Researcher: The binder covers a mostly helical surface of a VapC family toxin from Brevundimonas faecalis, where hydrophobic side chains lie among charged ones.

Target: MTPDRFVVDASVLGAAFFNEADSEKARAFLRRGPSLIAPDLLQLQIAEIAAGKIRRQEASIEVGRRATDMVTEFVQRLTPMGALTTQAFDLAARHQMPIQDAVYLALAEAEGCILITLDQSLARAASAAGLGALVQPLEE

Starting binder, 89 residues: MSERAKLLFEAFEKAEDELDEKNKERLKRIREKVKKALEENPGKDPAPKLRIIRIAVRILAFMETKADEKLIDFLEAYLDELIKELKKQ

Predicted complex (target, then binder):
């Protein structure tokens, strides 16, 4: 089965654009040109990551702006959050997970795609909910 | 397509006046790489070519903001993969 299409979350793209422990791992994954999809929430979450980095003086405003603008170039399709909200609510309420994580899991389930993430908390929440098969933590 | 490529090269020319010699030479190498890729693959689907142009413009933007060299290296490597994929079509 190739090429696989993956859902990707902001943890991967944030690590690629900003200096983090996982930057090289994220960059290696993205550099291969995988087929990626995401909810349109992705870009807002990158902006939030950038804003936090800027507040901590770990990134410049200009780099943050450019990263926020560019992240969609790595993604073949952005799914409107509105199309995912009801399923995401059901997942979040049933499994007591953050709604933002549930949006990504809802997309993964709807598309039959694995979610690639660097967020260990999301991976644990999915596993605890019996949804571990939908999530693959990004490994070296 | 040639209009989008023309705009890209005009942006590169403007930026060369403001970059140091090292980054100016890097920009020239990226420009040559893109120009060659676009010229050697005529008549192909325009979408991959437009994506290459967009990525090149964004690399320029990061260089103008003096972004970390490892980030620029990553973005250029990504551009190289897009060019490689174009040549396989």
């Amino acid at each position: 089965m190739t090429p696989d299409r993956f859902v990707v979350d902001a943890s991967v793209l944030g690590a690629a654009f900003f200096n983090e422990a996982d930057s090289e791992k994220a960059r290696a994954f993205l550099r291969r040109g995988p087929s990626l999809i995401a909810p349109d929430l992705l870009q807002l979450q990158i902006a939030e990551i950038a804003a936090g980095k800027i507040r901590r003086q770990e990134a410049s405003i200009e780099v943050g702006r450019r990263a926020t603008d560019m992240v969609t170039e790595f993604v073949q399709r952005l799914t409107p959050m509105g199309a995912l909200t009801t399923q995401a609510f059901d997942l979040a309420a049933r499994h007591q997970m953050p709604i933002q994580d549930a949006v990504y899991l809802a997309l993964a389930e709807a598309e039959g795609c694995i979610l690639i993430t660097l967020d260990q908390s999301l991976a644990r929440a999915a596993s605890a909910a019996g949804l571990g098969a939908l999530v693959q933590p990004l490994e070296e | 397509m040639s209009e989008r490529a023309k705009l890209l090269f005009e942006a590169f020319e403007k930026a060369e006046d403001e970059l140091d010699e090292k980054n100016k030479e890097r920009l020239k190498r990226i420009r040559e790489k893109v120009k060659k890729a676009l010229e050697e693959n005529p008549g192909k689907d325009p979408a991959p070519k437009l994506r290459i142009i967009r990525i090149a413009v964004r690399i320029l933007a990061f260089m103008e903001t003096k972004a970390d060299e490892k980030l620029i290296d990553f973005l250029e490597a990504y551009l190289d993969e897009l060019i490689k994929e174009l040549k396989k079509q």

Modeller: All structures and outcomes here are computed predictions, untested by experiment. The binder's third helix lies along target Arg66, Met70 and Glu73, while its fourth covers target Phe17, Leu30, Arg31 and Phe74. Each trial mutates the binder that is best so far, the incumbent.

Researcher: How does the first trial, p.Ala61Tyr with p.Leu71Glu, bind compared with the start?

Modeller: Far more weakly, in the prediction. Tyr61 keeps alanine's contact with target Arg66 and adds a backbone hydrogen bond. Position 71 trades hydrophobic contact with target Phe17 for a salt bridge to Arg31, and the binder sits differently. The new polar bonds apparently fail to compensate.

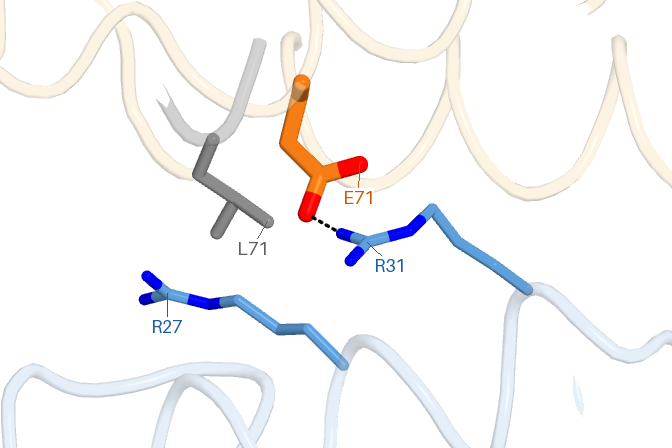
Binder p.Leu71Glu near target Arg27 and Arg31, with the old binder overlaid on the new pose: old side chain gray, new orange, target residues blue. In every panel, a dashed line is a polar contact in that particular model; only those that persist from model to model count as bonds in the text.

Researcher: What do p.Glu81Met and p.Glu85Lys do to recognition?

Modeller: Predicted recognition improves, making this the incumbent. In the fourth helix, Glu81 only grazed target Arg31 and Glu85 had no lasting partner. Met81 now rests against target Gly33, whose backbone hydrogen-bonds to Lys85. Together they seem to anchor this end, although binder Leu75 loses target Phe17.

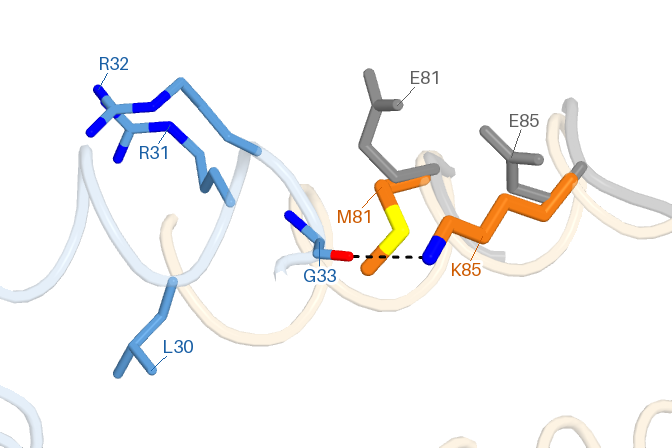
Binder p.Glu81Met and p.Glu85Lys beside target Leu30 through Gly33.

Researcher: Do p.Arg51Asp, p.Ala61Pro and p.Lys70Arg tend to improve or spoil binding?

Modeller: They are predicted to spoil it badly, leaving no reliable placement. Arg51 hydrogen-bonded to target Glu73's backbone, Ala61 met Arg66, and Lys70 brushed Arg27. Aspartate may repel that glutamate, and proline may distort the third helix.

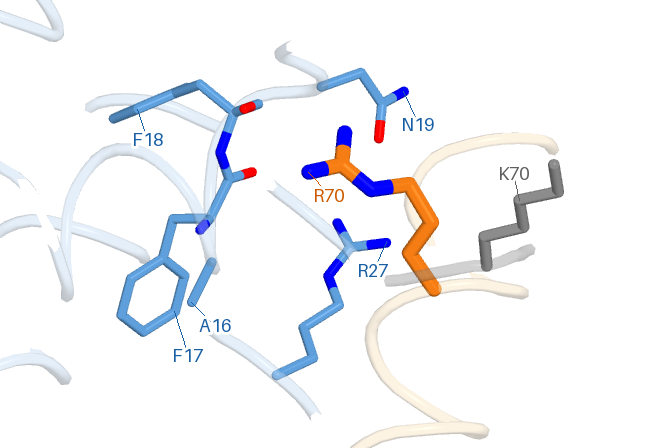
Binder p.Lys70Arg, overlaid on the earlier pose, near target Phe17, Asn19 and Arg27.

Researcher: Does binding get worse or better with p.Leu75Pro?

Modeller: Much worse, most likely, as the modelled complex becomes uncertain. Leu75 lay against target Met70. Proline shortens that hydrophobic reach and cannot donate a backbone hydrogen bond, probably disrupting the fourth helix.

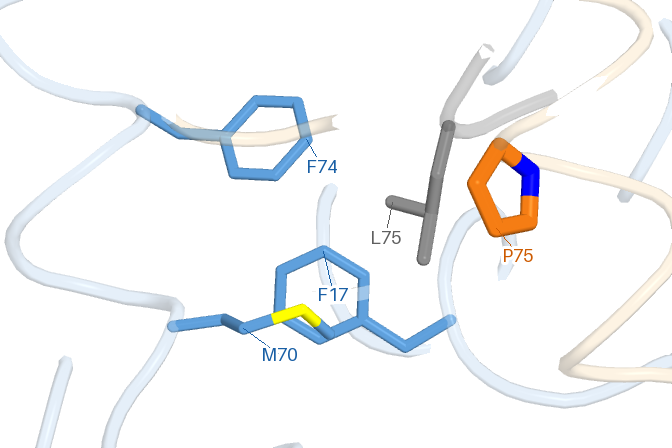
Binder p.Leu75Pro with target Phe17, Met70 and Phe74.

Researcher: Do p.Arg51Thr and p.Tyr78Glu make a better or a worse binder?

Modeller: A far worse one is predicted, without a dependable pose. Threonine may be too short to reach target Glu73's backbone as Arg51 did. Tyr78 covered target Leu30 and Phe74, an oily patch that should suit glutamate poorly.

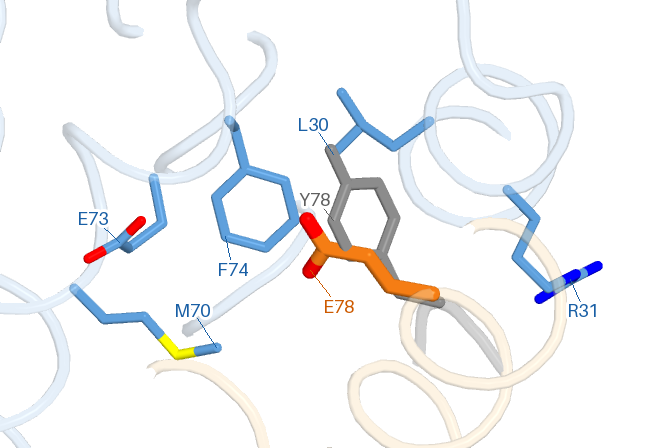
Binder p.Tyr78Glu, overlaid on the earlier pose, near target Leu30 and Phe74.

Researcher: Is binding better after p.Phe62Leu and p.Phe74Arg, or not?

Modeller: No, predicted binding is much worse, and the docking is unresolved. Binder Phe62 touched target Phe17, Arg66, Ala67 and Met70; binder Phe74 nestled among target Ala16, Arg27, Leu30, Arg31 and Phe74. Leucine offers less surface, and arginine brings positive charge toward the target's arginines. Either could be responsible.

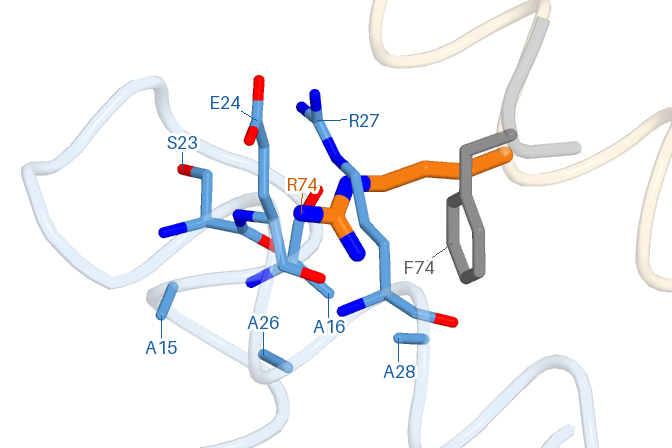
Binder p.Phe74Arg, overlaid on the earlier pose, near target Ala16, Glu24 and Arg27.

Researcher: How does the variant with p.Ile55Phe, p.Ala61Val and p.Phe74Gln compare with the incumbent?

Modeller: It is expected to bind far more weakly and has no trustworthy pose. Ile55 met target Met70 and Glu73, and Ala61 met Arg66, so larger replacements may crowd them. Glutamine removes the aromatic ring beside target Leu30.

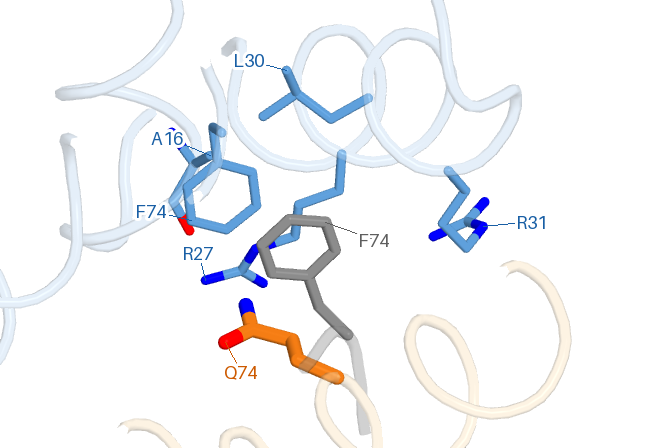
Binder p.Phe74Gln, overlaid on the earlier pose, near target Arg27, Leu30 and Phe74.

Researcher: How do p.Arg54Met, p.Ile55Leu and p.Phe74Tyr affect recognition?

Modeller: Predicted recognition suffers severely, with no convincing complex. Methionine cannot form Arg54's salt bridge to target Glu73, leucine reshapes the neighbouring contact, and tyrosine adds a hydroxyl near target Leu30. Their effects cannot be separated.

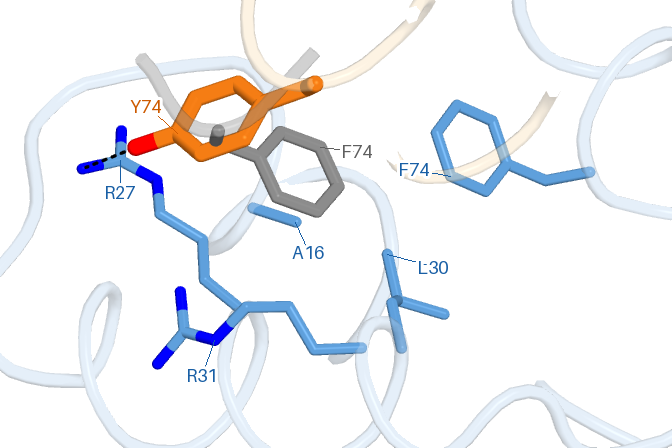
Binder p.Phe74Tyr among target Ala16, Arg27, Leu30, Arg31 and Phe74.

Researcher: Does p.Ala61Gly tend to help or harm binding?

Modeller: It is predicted to help, and joins the incumbent. Alanine's contact with target Arg66 gives way to a backbone hydrogen bond. Tyr61 made that bond too, in a much poorer variant, so the benefit may lie in leaving the arginine room.

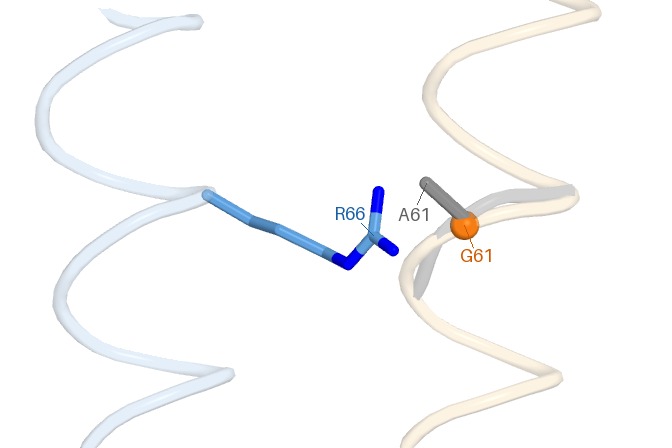
Binder p.Ala61Gly beside target Arg66.

Researcher: Is binding worse or better with p.Arg58Met, p.Phe62Ile and p.Lys85Asp?

Modeller: Much worse, by prediction. Met58 keeps arginine's contacts with target Met70 and Glu73 and reaches Phe74, but loses the Glu73 salt bridge. Ile62 holds target Phe17 and Met70 but drops Arg66, while Asp85 lets go of Gly33. The pose shifts, and binder Ile55 loses its contacts.

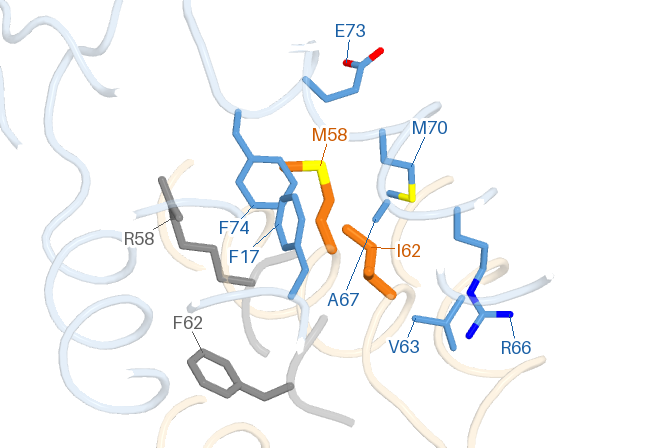
Binder p.Phe62Ile and p.Arg58Met near target Phe17, Arg66, Met70 and Glu73, with the old binder overlaid on the new pose.

Researcher: Do p.Asp17Pro, p.Arg58His and p.Lys70Asp give a better or a worse binder?

Modeller: A better one in the model, and all three carry forward. His58 gives up the salt bridge to target Glu73, but hydrogen-bonds to Arg66 and contacts Asp69 and Met70. Binder Arg51 gains contacts with target Thr72 and Glu73, while Gly61 loses its bond and Phe62 exchanges target Phe17 for Val63. Position 17 stays off the interface, and Asp70, like the lysine, only skims the target. His58 is a plausible but unproven cause.

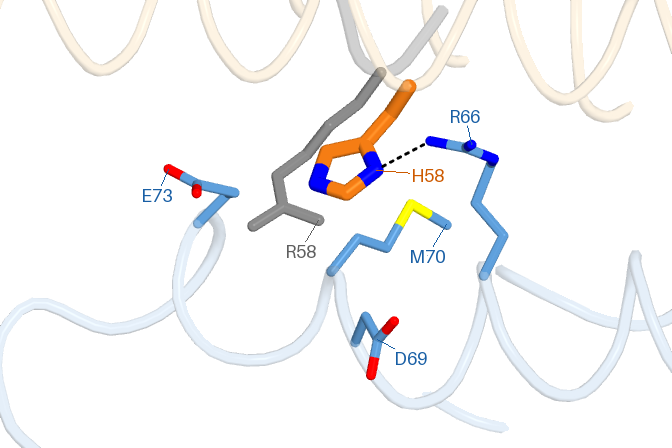
Binder p.Arg58His with target Arg66, Asp69, Met70 and Glu73.

Researcher: Is binding better after p.Thr65Val?

Modeller: No, it is computed to be far worse. Thr65 touched target Glu62; valine, similarly sized but lacking the hydroxyl, makes no lasting contact. Binder Gly61 regains its bond to target Arg66, but His58 loses its own, and Arg51 releases target Thr72. The hydroxyl may help seat the third helix.

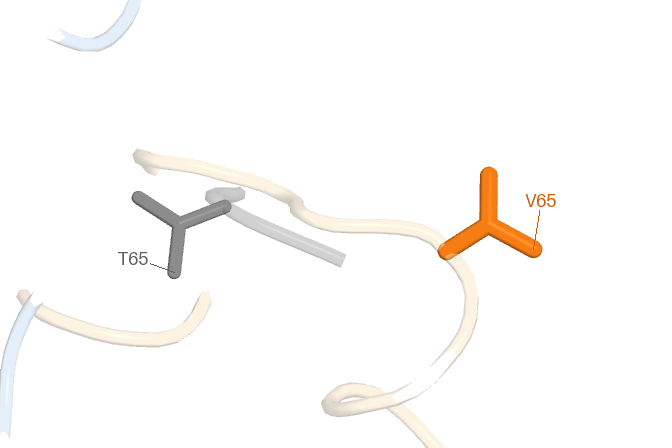
Binder p.Thr65Val, with the old binder overlaid on the new pose and no target residue close enough to draw.

Researcher: How does binding with p.Arg51Glu, p.Ile55Tyr and p.Phe74Tyr compare with the incumbent's?

Modeller: It is predicted to be far weaker, with the placement uncertain. Arg51 bonded to the backbone of target Thr72 and Glu73 and paired with Glu73's charge, which glutamate should repel. The tyrosines add bulk and polarity where binder Ile55 and Phe74 both met target Phe74.

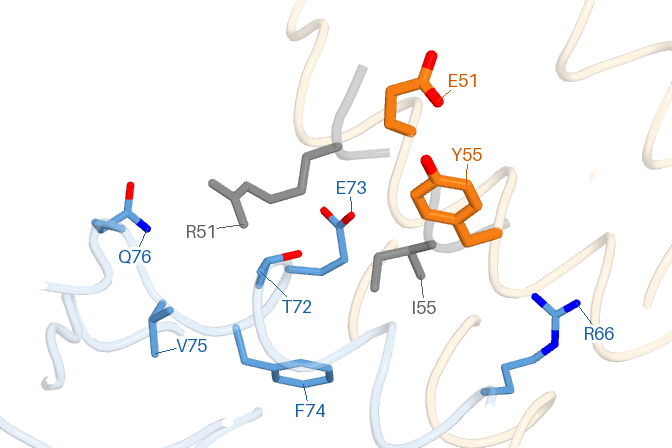
Binder p.Ile55Tyr and p.Arg51Glu, overlaid on the earlier pose, near target Thr72, Glu73 and Phe74.

Researcher: What happens to recognition with p.Leu7Arg, p.Asp68Pro and p.Lys87Ala?

Modeller: Predicted recognition looks essentially the same, so the incumbent stays. Positions 7 and 87 remain off the interface. In the binder's loop, Pro68 loses aspartate's hydrogen bond to target Asn19. Other contacts rearrange, and gains such as binder Asp70's salt bridge to target Arg27 may offset the losses.

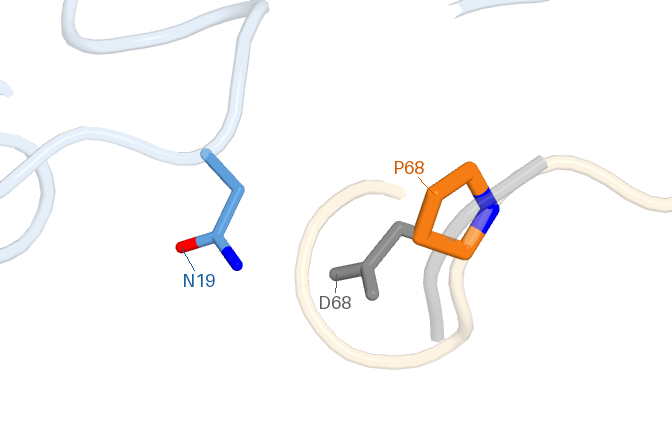
Binder p.Asp68Pro near target Asn19.

Researcher: Do p.Arg51Tyr, p.Asp68Asn and p.Leu75Ala tend to improve or spoil binding?

Modeller: They spoil predicted binding considerably. Tyr51 still touches target Glu73, but without arginine's hydrogen bonds or salt bridge. Asn68 merely brushes target Asn19, and Ala75 hardly reaches Met70, where leucine covered both it and target Phe74. Losing the Asn19 bond was tolerated before, which points toward positions 51 and 75.

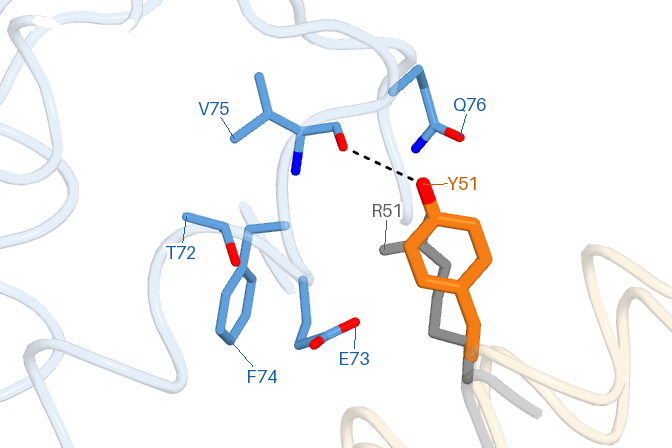
Binder p.Arg51Tyr beside target Thr72 through Gln76.

Researcher: Does binding get worse or better with p.Asp68Pro and p.Ala77Gly?

Modeller: Much worse, most likely, since no credible complex is predicted. Asp68 bonded to target Asn19, and Ala77 leaned on Arg31. Pro68 was tolerated with other partners, so suspicion falls on glycine, which removes a methyl group and may loosen the fourth helix.

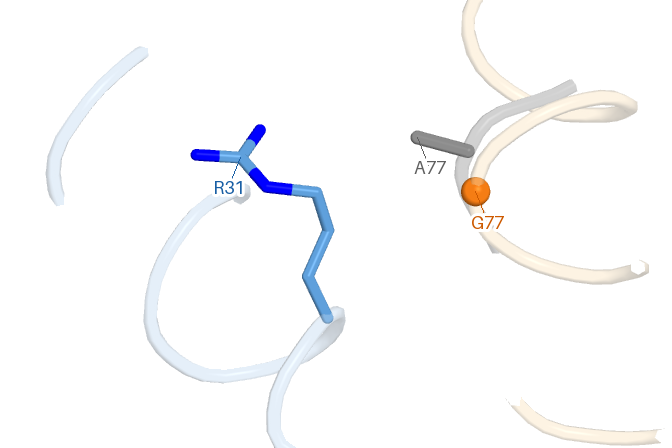
Binder p.Ala77Gly, overlaid on the earlier pose, near target Arg31.

Researcher: Which design is best overall?

Modeller: The one carrying p.Asp17Pro, p.Arg58His, p.Ala61Gly, p.Lys70Asp, p.Glu81Met and p.Glu85Lys. It is predicted to be far better than the start, with a confidently modelled interface.

Its sequence: MSERAKLLFEAFEKAEPELDEKNKERLKRIREKVKKALEENPGKDPAPKLRIIRIAVHILGFMETKADEDLIDFLEAYLDMLIKKLKKQ

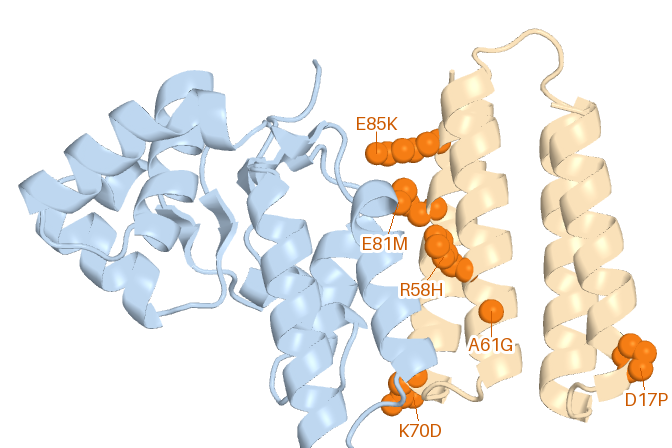
The whole final complex, target pale blue and binder pale orange, with side chains differing from the start as orange spheres.

Researcher: What does this target want from a binder?

Modeller: Along the binder's third helix, the predictions favor arginines at 51 and 54 facing target Glu73, isoleucine at 55, histidine at 58 and glycine at 61 near target Arg66, phenylalanine at 62 over target Met70, and threonine at 65 beside target Glu62. Along the fourth, they favor Leu71, Phe74, Leu75 and Tyr78 covering the target's hydrophobic patch, Ala77 against target Arg31, and Met81 and Lys85 reaching target Gly33.

They disfavor acids facing target Glu73, polar groups in the hydrophobic patch, proline at 75 and valine at 65. Only the preferences at 61, 65 and 75 have support from single mutations; the rest are inferred from contacts and combined changes.